Engineer: The target is a PadR family transcriptional regulator from an Aquificota bacterium.

Target sequence: MEVTVGPHGWGYGGGWGKRGEWMALWVLVMVAEGPVHGYEILTRLREAGIPLNPGTLYRTLRTLEAQGLVESRWVMCGGPARRLYRITPQGWAHLRELRDLLQEQKRALEEVMERINKLG

Starting minibinder sequence: EEEEEEEEEEIEELLDLEDEFTFLFDVIFHFIEKNPGKAAKKLSKEARGLLEEILKAEETASVSELIKLYKKFIKELKKLFADFLKEVKKENQ

Backbone model:
């Protein structure tokens, strides 16, 4: 299994064993799908079969914001305030790099599987 | 050297409190949406007041002062939320 390194050390062999990096990828993707608050991300993670406790999620969002990949603001519209998160241009660039790395891993896996299948 | 380590520990504590504060608002919003009414309006107003006060304090307060304020307001917010839940539970029984 080839280990691939992303901008922040993402790798297949390490990625599956490093829960924080995998969760950060999912969180960033969900923020990129549109401006969102943290509770909605929790719901979407659960629906995707990737449950995350709230403390870990909000820490992940804070870390992504500190890295400049996500930004947030408080929105006060007639009810209790809520914190709205959105992806930044740097976050989009980060996602494109991750997508390219994941596509290369997918191609490599497909080639290995094809060669195994030919062996019998 | 000791002063730098203590400052870093305080900053980490403040950041954890901010995370907890943010989560509480999301939880409150979720429950208010499902249980509208006078209790929900009261909780909304009081929670918004606490947020406005903290945001204003962040302009001038020290890290140590913000830690104390976040701890106070998280405790108060949890009590307000618990009172709201009791009111909703009574209405559903």
């Amino acid at each position: 299994m080839e280990v691939t390194v992303g901008p922040h050390g993402w790798g297949y062999g390490g990625g599956w064993g490093k829960r924080g990096e995998w969760m950060a990828l999912w969180v960033l993707v969900m923020v990129a799908e549109g401006p969102v608050h943290g509770y909605e991300i929790l719901t979407r993670l659960r629906e995707a079969g990737i449950p995350l406790n709230p403390g870990t999620l909000y820490r992940t969002l804070r870390t992504l914001e500190a890295q400049g990949l996500v930004e947030s603001r408080w929105v006060m519209c007639g009810g209790p305030a809520r914190r709205l998160y959105r992806i930044t241009p740097q976050g989009w660039a980060h996602l494109r790099e991750l997508r390219d790395l994941l596509q290369e891993q997918k191609r490599a896996l497909e080639e290995v599987m094809e060669r195994i299948n030919k062996l019998g | 050297e000791e002063e730098e380590e203590e400052e870093e520990e305080e900053i980490e504590e403040l950041l954890d409190l901010e995370d907890e504060f943010t989560f509480l608002f999301d939880v409150i919003f979720h429950f208010i949406e499902k249980n509208p009414g006078k209790a929900a309006k009261k909780l909304s107003k009081e929670a918004r007041g606490l947020l406005e006060e903290i945001l204003k304090a962040e302009e001038t307060a020290s890290v140590s002062e913000l830690i104390k304020l976040y701890k106070k307001f998280i405790k108060e917010l949890k009590k307000l939320f618990a009172d709201f839940l009791k009111e909703v539970k009574k209405e559903n029984q």

Analyst: All structures and binding effects here are computed predictions, not measurements.

Engineer: Is binding to the target diminished in the binder variant with F21E, T22Q and L55W?

Analyst: Yes, predicted binding is greatly diminished, so the starting design remains the incumbent. Binder Thr22 sits against target Tyr58, Trp74 and Arg83, while binder Leu55 and, marginally, Phe21 meet the same tryptophan. The variant has no reliable placement; added charge and bulk may disturb this patch.

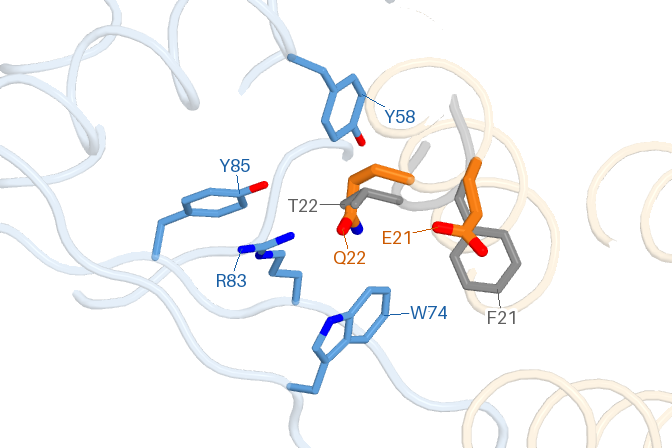
T22Q and F21E overlaid on the incumbent's pose, with old side chains gray, new ones orange, and target Tyr58, Trp74 and Arg83 blue. These views use one predicted model apiece and draw its polar contacts as dashes; the discussion ignores those that don't recur across predictions.

Engineer: Is binding enhanced by D19H, T22L and L55Y?

Analyst: No, it is predicted to fall sharply, and the incumbent stays. Binder Asp19 forms a salt bridge with target Arg62, which a mostly neutral histidine would struggle to replace. That may contribute, but the new pose is uncertain and two positions facing target Trp74 also change.

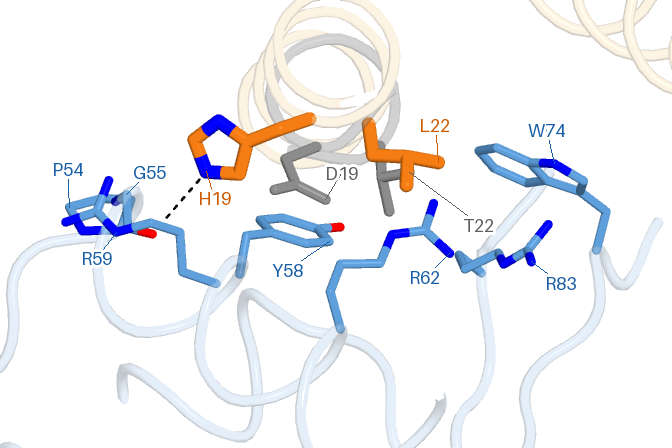
D19H and T22L near target Tyr58, Arg62, Trp74 and Arg83.

Engineer: Tell me whether F23Y, H30S and L51F affect binding.

Analyst: They seem to: modelled binding weakens, and the variant is dropped. In the incumbent, Phe23 meets target Pro54 and Tyr58, His30 meets target Tyr39, and Leu51 meets target Trp74 and Met76. Serine may be too short to replace histidine, but no dependable pose shows which edit matters.

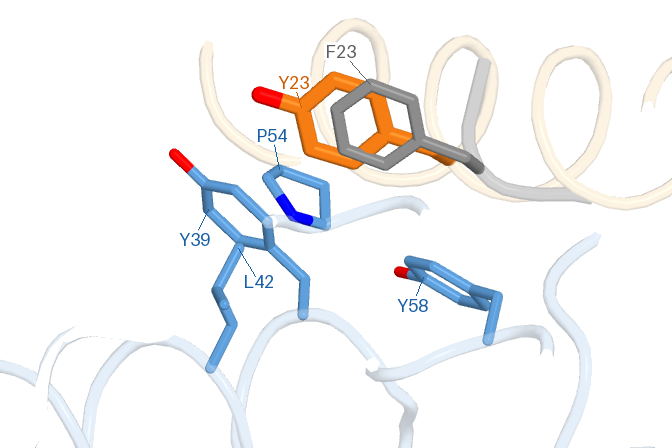
F23Y among target Tyr39, Leu42, Pro54 and Tyr58.

Engineer: Is binding diminished with L15A, D19E and L51Y?

Analyst: Yes, severely in the prediction, so none is kept. Binder Leu15 and Asp19 both lie against target Arg62. Alanine offers less surface, glutamate moves the charge outward, and tyrosine brings a hydroxyl toward target Trp74 and Met76. Any could hurt; the new contacts are unresolved.

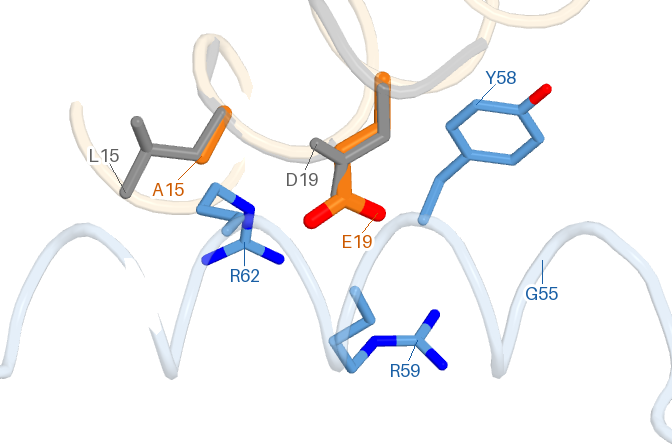
D19E and L15A overlaid on the incumbent's pose near target Tyr58, Arg59 and Arg62.

Engineer: Is binding enhanced by D16S, S44E and R48K?

Analyst: No, predicted binding is essentially unaltered, and the incumbent stays. Binder position 16 loses its salt bridge to target Arg62, and position 44 trades packing on target Pro80 for a graze of Gly79. Binder Lys48 retains arginine's hydrogen bond to the target Gly79 backbone and adds contact with Ala81. The lost contacts appear dispensable or compensated.

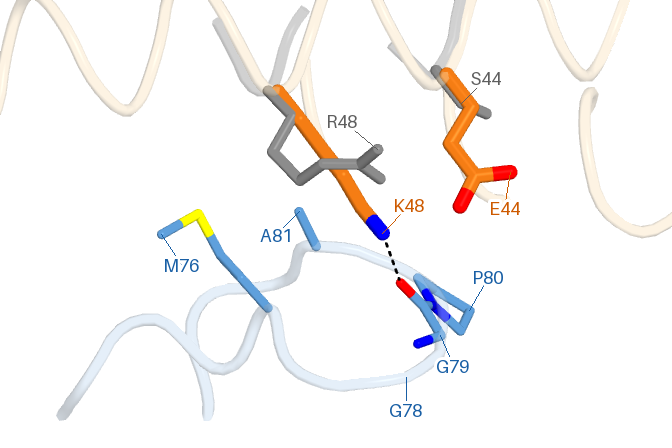
R48K and S44E beside target Gly79, Pro80 and Ala81.

Engineer: Tell me whether D26N, F29L and L51E affect binding.

Analyst: They seem to: computed binding weakens greatly, and they are discarded. Binder Asp26 hydrogen-bonds to target Tyr58 and the Gly38 backbone, while binder Phe29 covers target Pro80 and Arg82. No clear pose emerges. Neutralizing the aspartate, removing the ring or putting charge beside target Trp74 could each be costly.

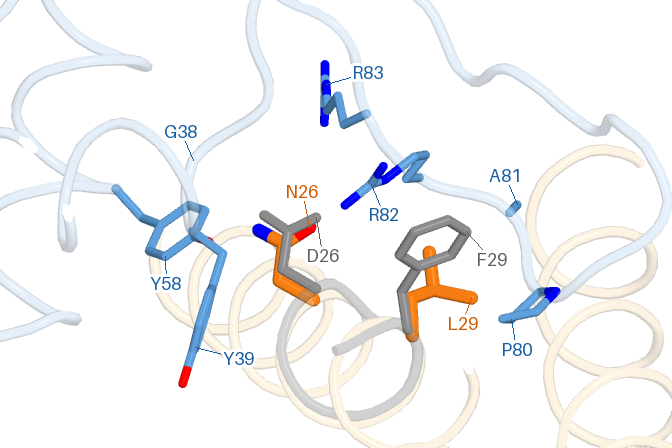
D26N and F29L overlaid on the incumbent's pose near target Gly38, Tyr58, Pro80 and Arg82.

Engineer: Is binding diminished in the L15M, D19E and F23R variant?

Analyst: Yes, the predicted loss is large, and the incumbent holds. Arginine replaces the binder ring lying on target Pro54 and Tyr58, bringing positive charge toward an arginine-rich helix. The other edits alter partners of target Arg62. Without a trustworthy pose, repulsion is only a possibility.

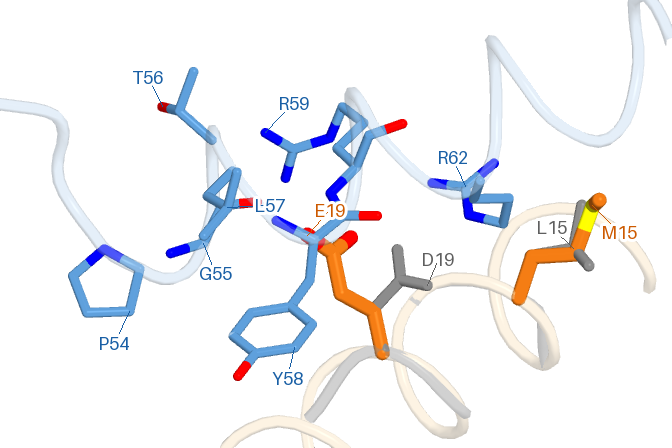
L15M and D19E overlaid on the incumbent's pose beside target Tyr58, Arg59 and Arg62.

Engineer: Is binding enhanced by F21Y, D26T and S44P?

Analyst: No, it is predicted to be much diminished, with no settled pose, so nothing carries forward. Threonine may miss binder Asp26's hydrogen bonds, and proline could distort the binder's second helix beside target Pro80. The effect of the added hydroxyl near target Trp74 cannot be separated.

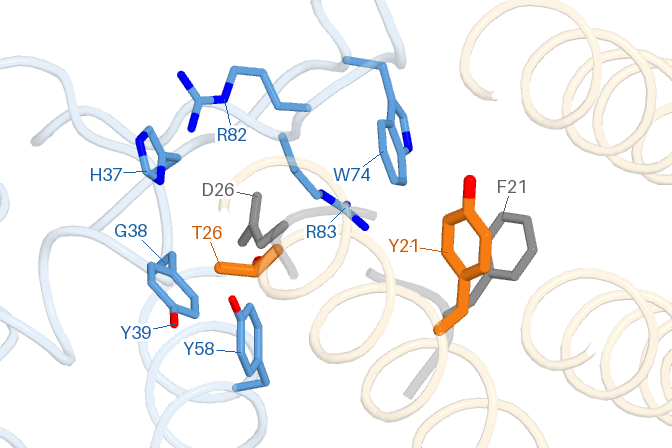
D26T and F21Y overlaid on the incumbent's pose near target Gly38, Tyr39, Tyr58 and Trp74.

Engineer: Tell me whether F23Y and F29Y affect binding.

Analyst: They seem to: predicted binding improves, and this variant becomes the incumbent. Binder Tyr23 keeps target Pro54 and Tyr58 and now reaches Leu42, while binder Tyr29 still covers target Pro80 and Arg82. Binder Arg48 loses its hydrogen bond to target Gly79. Tyrosine plausibly preserves ring packing while extending reach, though neither edit can take sole credit.

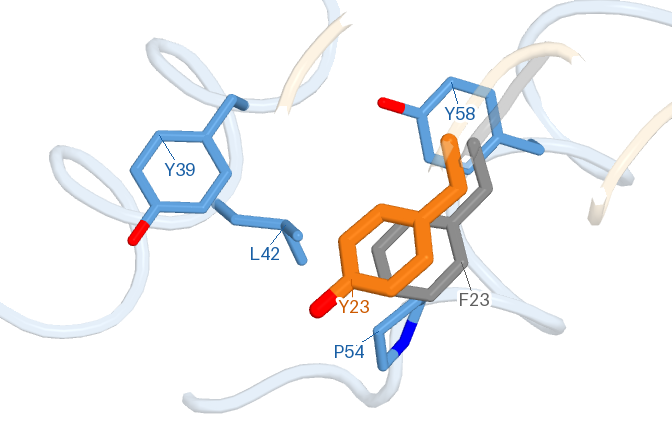
F23Y with target Tyr39, Leu42, Pro54 and Tyr58.

Engineer: Is binding diminished with T22E, V27M and Y29D?

Analyst: Yes, modelled binding drops steeply, and the incumbent stays. Carboxylates replace binder Thr22, beside target Tyr58 and Trp74, and binder Tyr29, over target Pro80. Methionine lengthens a side chain facing target Tyr39. The pose is uncertain, but nearby target arginines may not repay burying those charges.

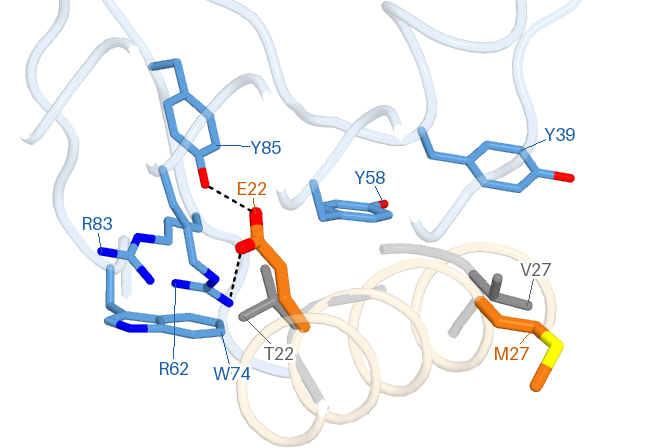
T22E and V27M near target Tyr39, Tyr58, Trp74 and Arg83.

Engineer: Is binding enhanced by D16L, F25L and L51I?

Analyst: No, it is expected to be far weaker, so they are dropped. Leucine cannot form binder Asp16's salt bridge, currently with target Arg59. Binder Phe25 and Leu51 both rest on target Trp74, and reshaping them together may loosen that packing, though the variant cannot be placed reliably.

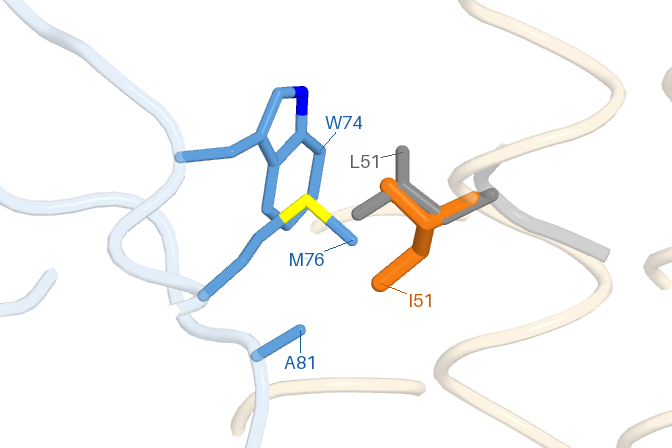
L51I beside target Trp74, Met76 and Ala81.

Engineer: Tell me whether L15M, Y29W and R48Y affect binding.

Analyst: They seem to: predicted binding weakens greatly, and the incumbent remains. Binder Met15 still meets target Arg62, and binder Trp29 still meets target Pro80 and Arg82. Binder Tyr48 touches target Met76 but lacks arginine's hydrogen bond to that residue's backbone. Binder Tyr23 and Leu51 also lose target Leu42 and Met76, respectively, suggesting that larger rings shift the fit.

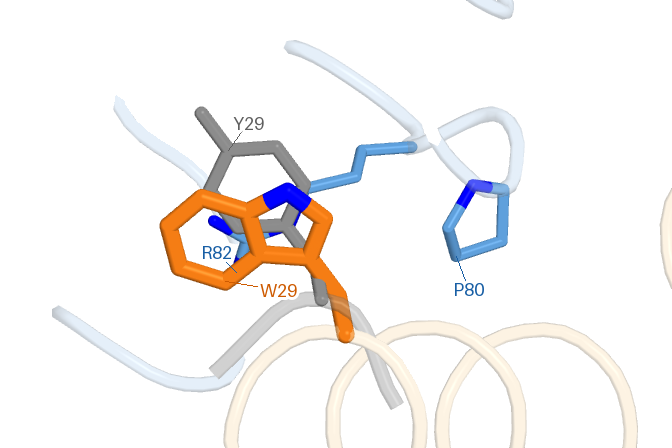
Y29W against target Pro80 and Arg82.

Engineer: Is binding diminished in the T22I, L51F and E52L variant?

Analyst: No, predicted binding is enhanced, and all three enter the incumbent. Binder Ile22 keeps threonine's partners, target Tyr58, Trp74 and Arg83, with a nonpolar surface that probably suits those rings. Binder Phe51 adds target Ala81 to Trp74 and Met76, while binder position 52 still only brushes that methionine. Binder Phe25 gains target Pro80, although it and binder Leu55 leave target Trp74. The gain belongs to the combination.

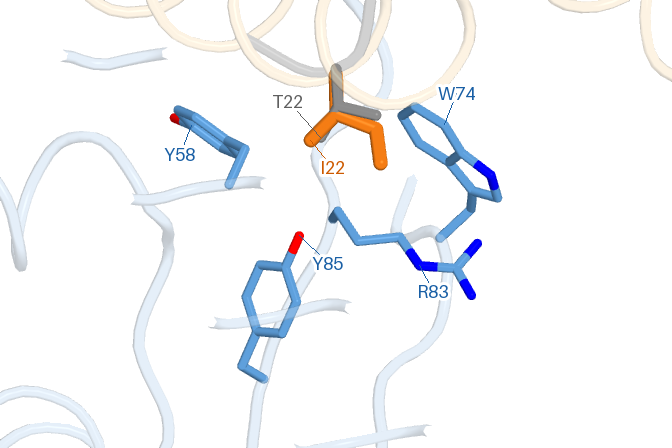
T22I among target Tyr58, Trp74, Arg83 and Tyr85.

Engineer: Is binding enhanced by D16E, E18D and F25R?

Analyst: No, computed binding is far poorer, with no credible pose, and none is retained. The acidic swaps preserve charge, and binder Glu18 has no stable target contact. Arginine is the likelier suspect, since it replaces binder Phe25 against nonpolar target Pro80 and Ala81.

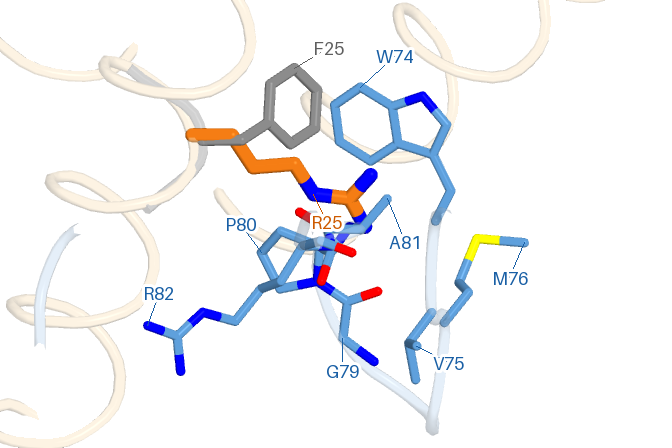
F25R overlaid on the incumbent's pose near target Trp74, Pro80 and Ala81.

Engineer: Tell me whether L15K and D26E affect binding.

Analyst: They don't appear to in the prediction, so the incumbent stays. Binder Lys15 still lies on target Arg62. Binder Glu26 keeps the aspartate's current hydrogen bond to the target Tyr39 backbone and salt bridge to Arg82, but loses the bonds to Gly38 and Tyr58. Binder Val27 leaves target Tyr39, while binder Glu12 gains a salt bridge to target Arg62, perhaps offsetting the losses.

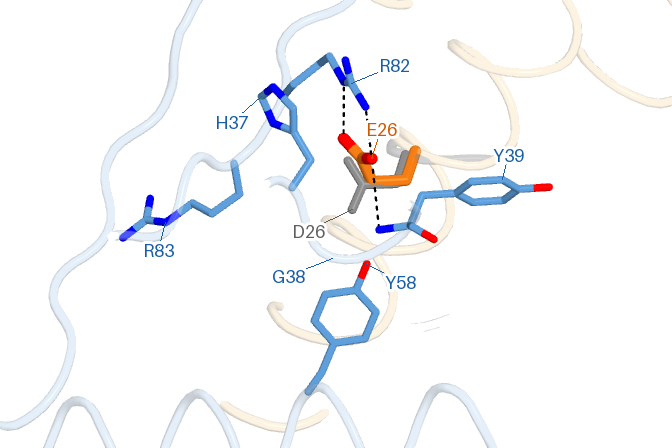
D26E with target Gly38, Tyr39, Tyr58 and Arg82.

Engineer: Is binding diminished with I22V and A47G?

Analyst: Yes, predicted binding falls a long way, and both are rejected. Binder Val22 keeps isoleucine's partners. Binder Ser44 and position 47 lose touch with target Pro80, while binder Arg48 regains its bond to target Gly79. These contacts hardly explain so large a loss; thinner packing or a helix loosened by glycine might.

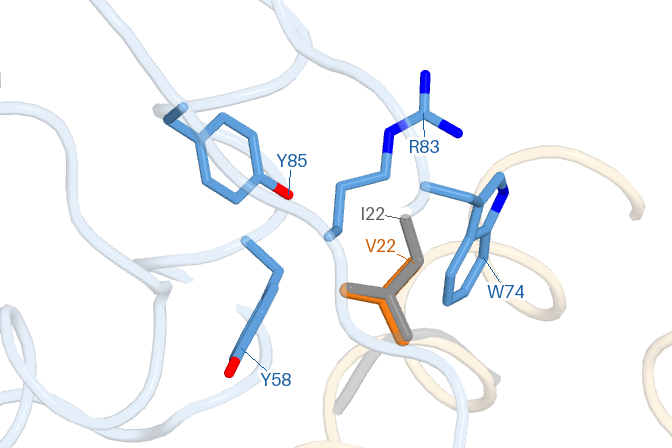
I22V among target Tyr58, Trp74, Arg83 and Tyr85.

Engineer: Is binding enhanced by D16Q, D26Q and F51I?

Analyst: No, modelled binding is greatly diminished, leaving the incumbent in place. The glutamines remove charges that pair with target Arg62 and Arg82, and isoleucine removes the ring against target Trp74, Met76 and Ala81. Both kinds of loss could matter, but the new arrangement is uncertain.

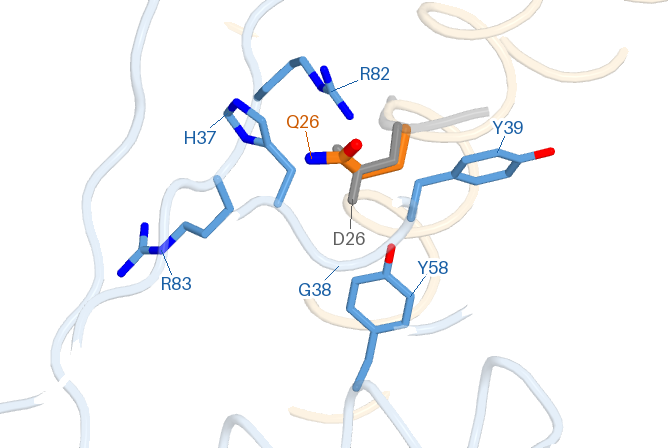
D26Q overlaid on the incumbent's pose near target Gly38, Tyr39, Tyr58 and Arg82.

Engineer: Tell me whether D19Y, S44L and L52M affect binding.

Analyst: They seem to: predicted binding weakens sharply, and they are set aside. Tyrosine removes binder Asp19's charge beside target Arg62, leucine adds bulk near target Pro80, and methionine alters a marginal contact with target Met76. No firm pose results, so blaming the lost salt bridge remains an inference.

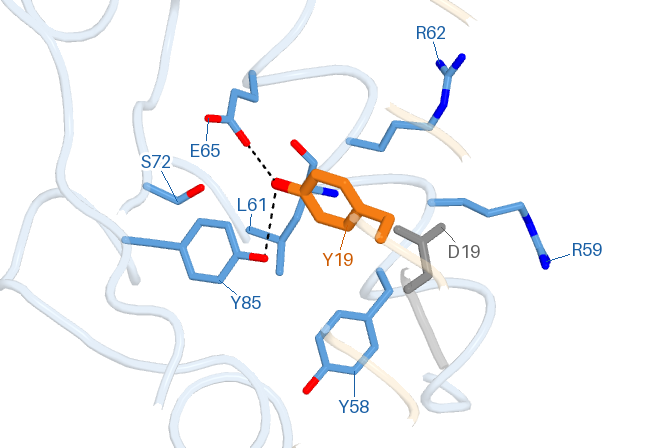
D19Y near target Tyr58, Arg59 and Arg62.

Engineer: Is binding diminished in the F25M, R48N and I54V variant?

Analyst: No, it is predicted to be enhanced, making this the incumbent. Binder Met25 keeps target Pro80 and Ala81 and recovers Trp74. Where arginine only rested on target Met76, binder Asn48 also touches target Pro80 and hydrogen-bonds to the Gly79 and Ala81 backbones. Binder position 54 makes no lasting contact either way. Binder Asp16 adds a salt bridge to target Arg59, and binder Tyr29 reaches target Gly79. A flexible methionine and a short amide may together fit this loop more closely.

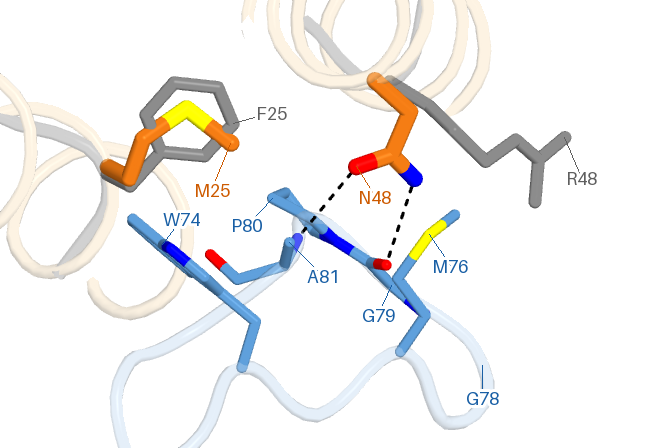
R48N and F25M with target Trp74, Met76, Gly79, Pro80 and Ala81.

Engineer: Which design is best overall?

Analyst: The one carrying T22I, F23Y, F25M, F29Y, R48N, L51F, E52L and I54V. It is predicted to bind far better than the start, with a confidently modelled interface.

Final sequence: EEEEEEEEEEIEELLDLEDEFIYLMDVIYHFIEKNPGKAAKKLSKEANGLFLEVLKAEETASVSELIKLYKKFIKELKKLFADFLKEVKKENQ

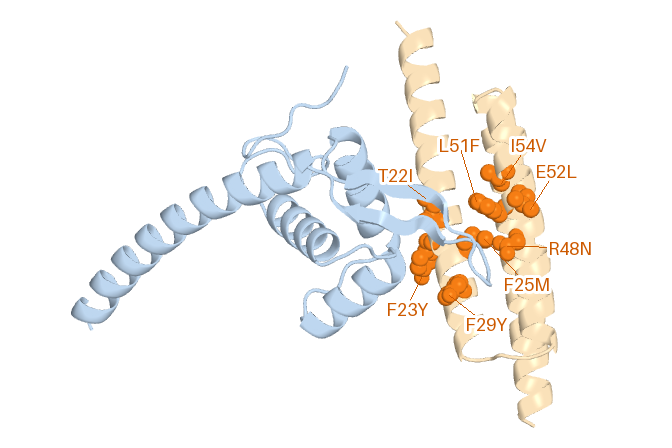
The final complex, with the target pale blue, the binder pale orange and side chains that differ from the start as orange spheres.

Engineer: What does this target want from a binder?

Analyst: The predictions favor nonpolar packing around target Trp74, supplied by binder Ile22, Met25 and Phe51. They favor tyrosines at binder positions 23, against target Leu42, Pro54 and Tyr58, and 29, against target Pro80 and Arg82. A short amide at binder position 48 suits the backbone of the target's loop.

They also favor keeping binder Asp19 opposite target Arg62, and an acid at binder position 26 beside target Tyr39, where glutamate appears tolerated. Binder positions 15 and 16 seem more forgiving.

Edits to avoid, judging by predicted losses, include charge at binder positions 22, 23, 25, 29 or 51, larger rings at 29 and 48 together, and proline or glycine in the second helix. Every variant combines edits, so these preferences depend on context: F23Y and L51F share a losing variant, yet each belongs to the best design.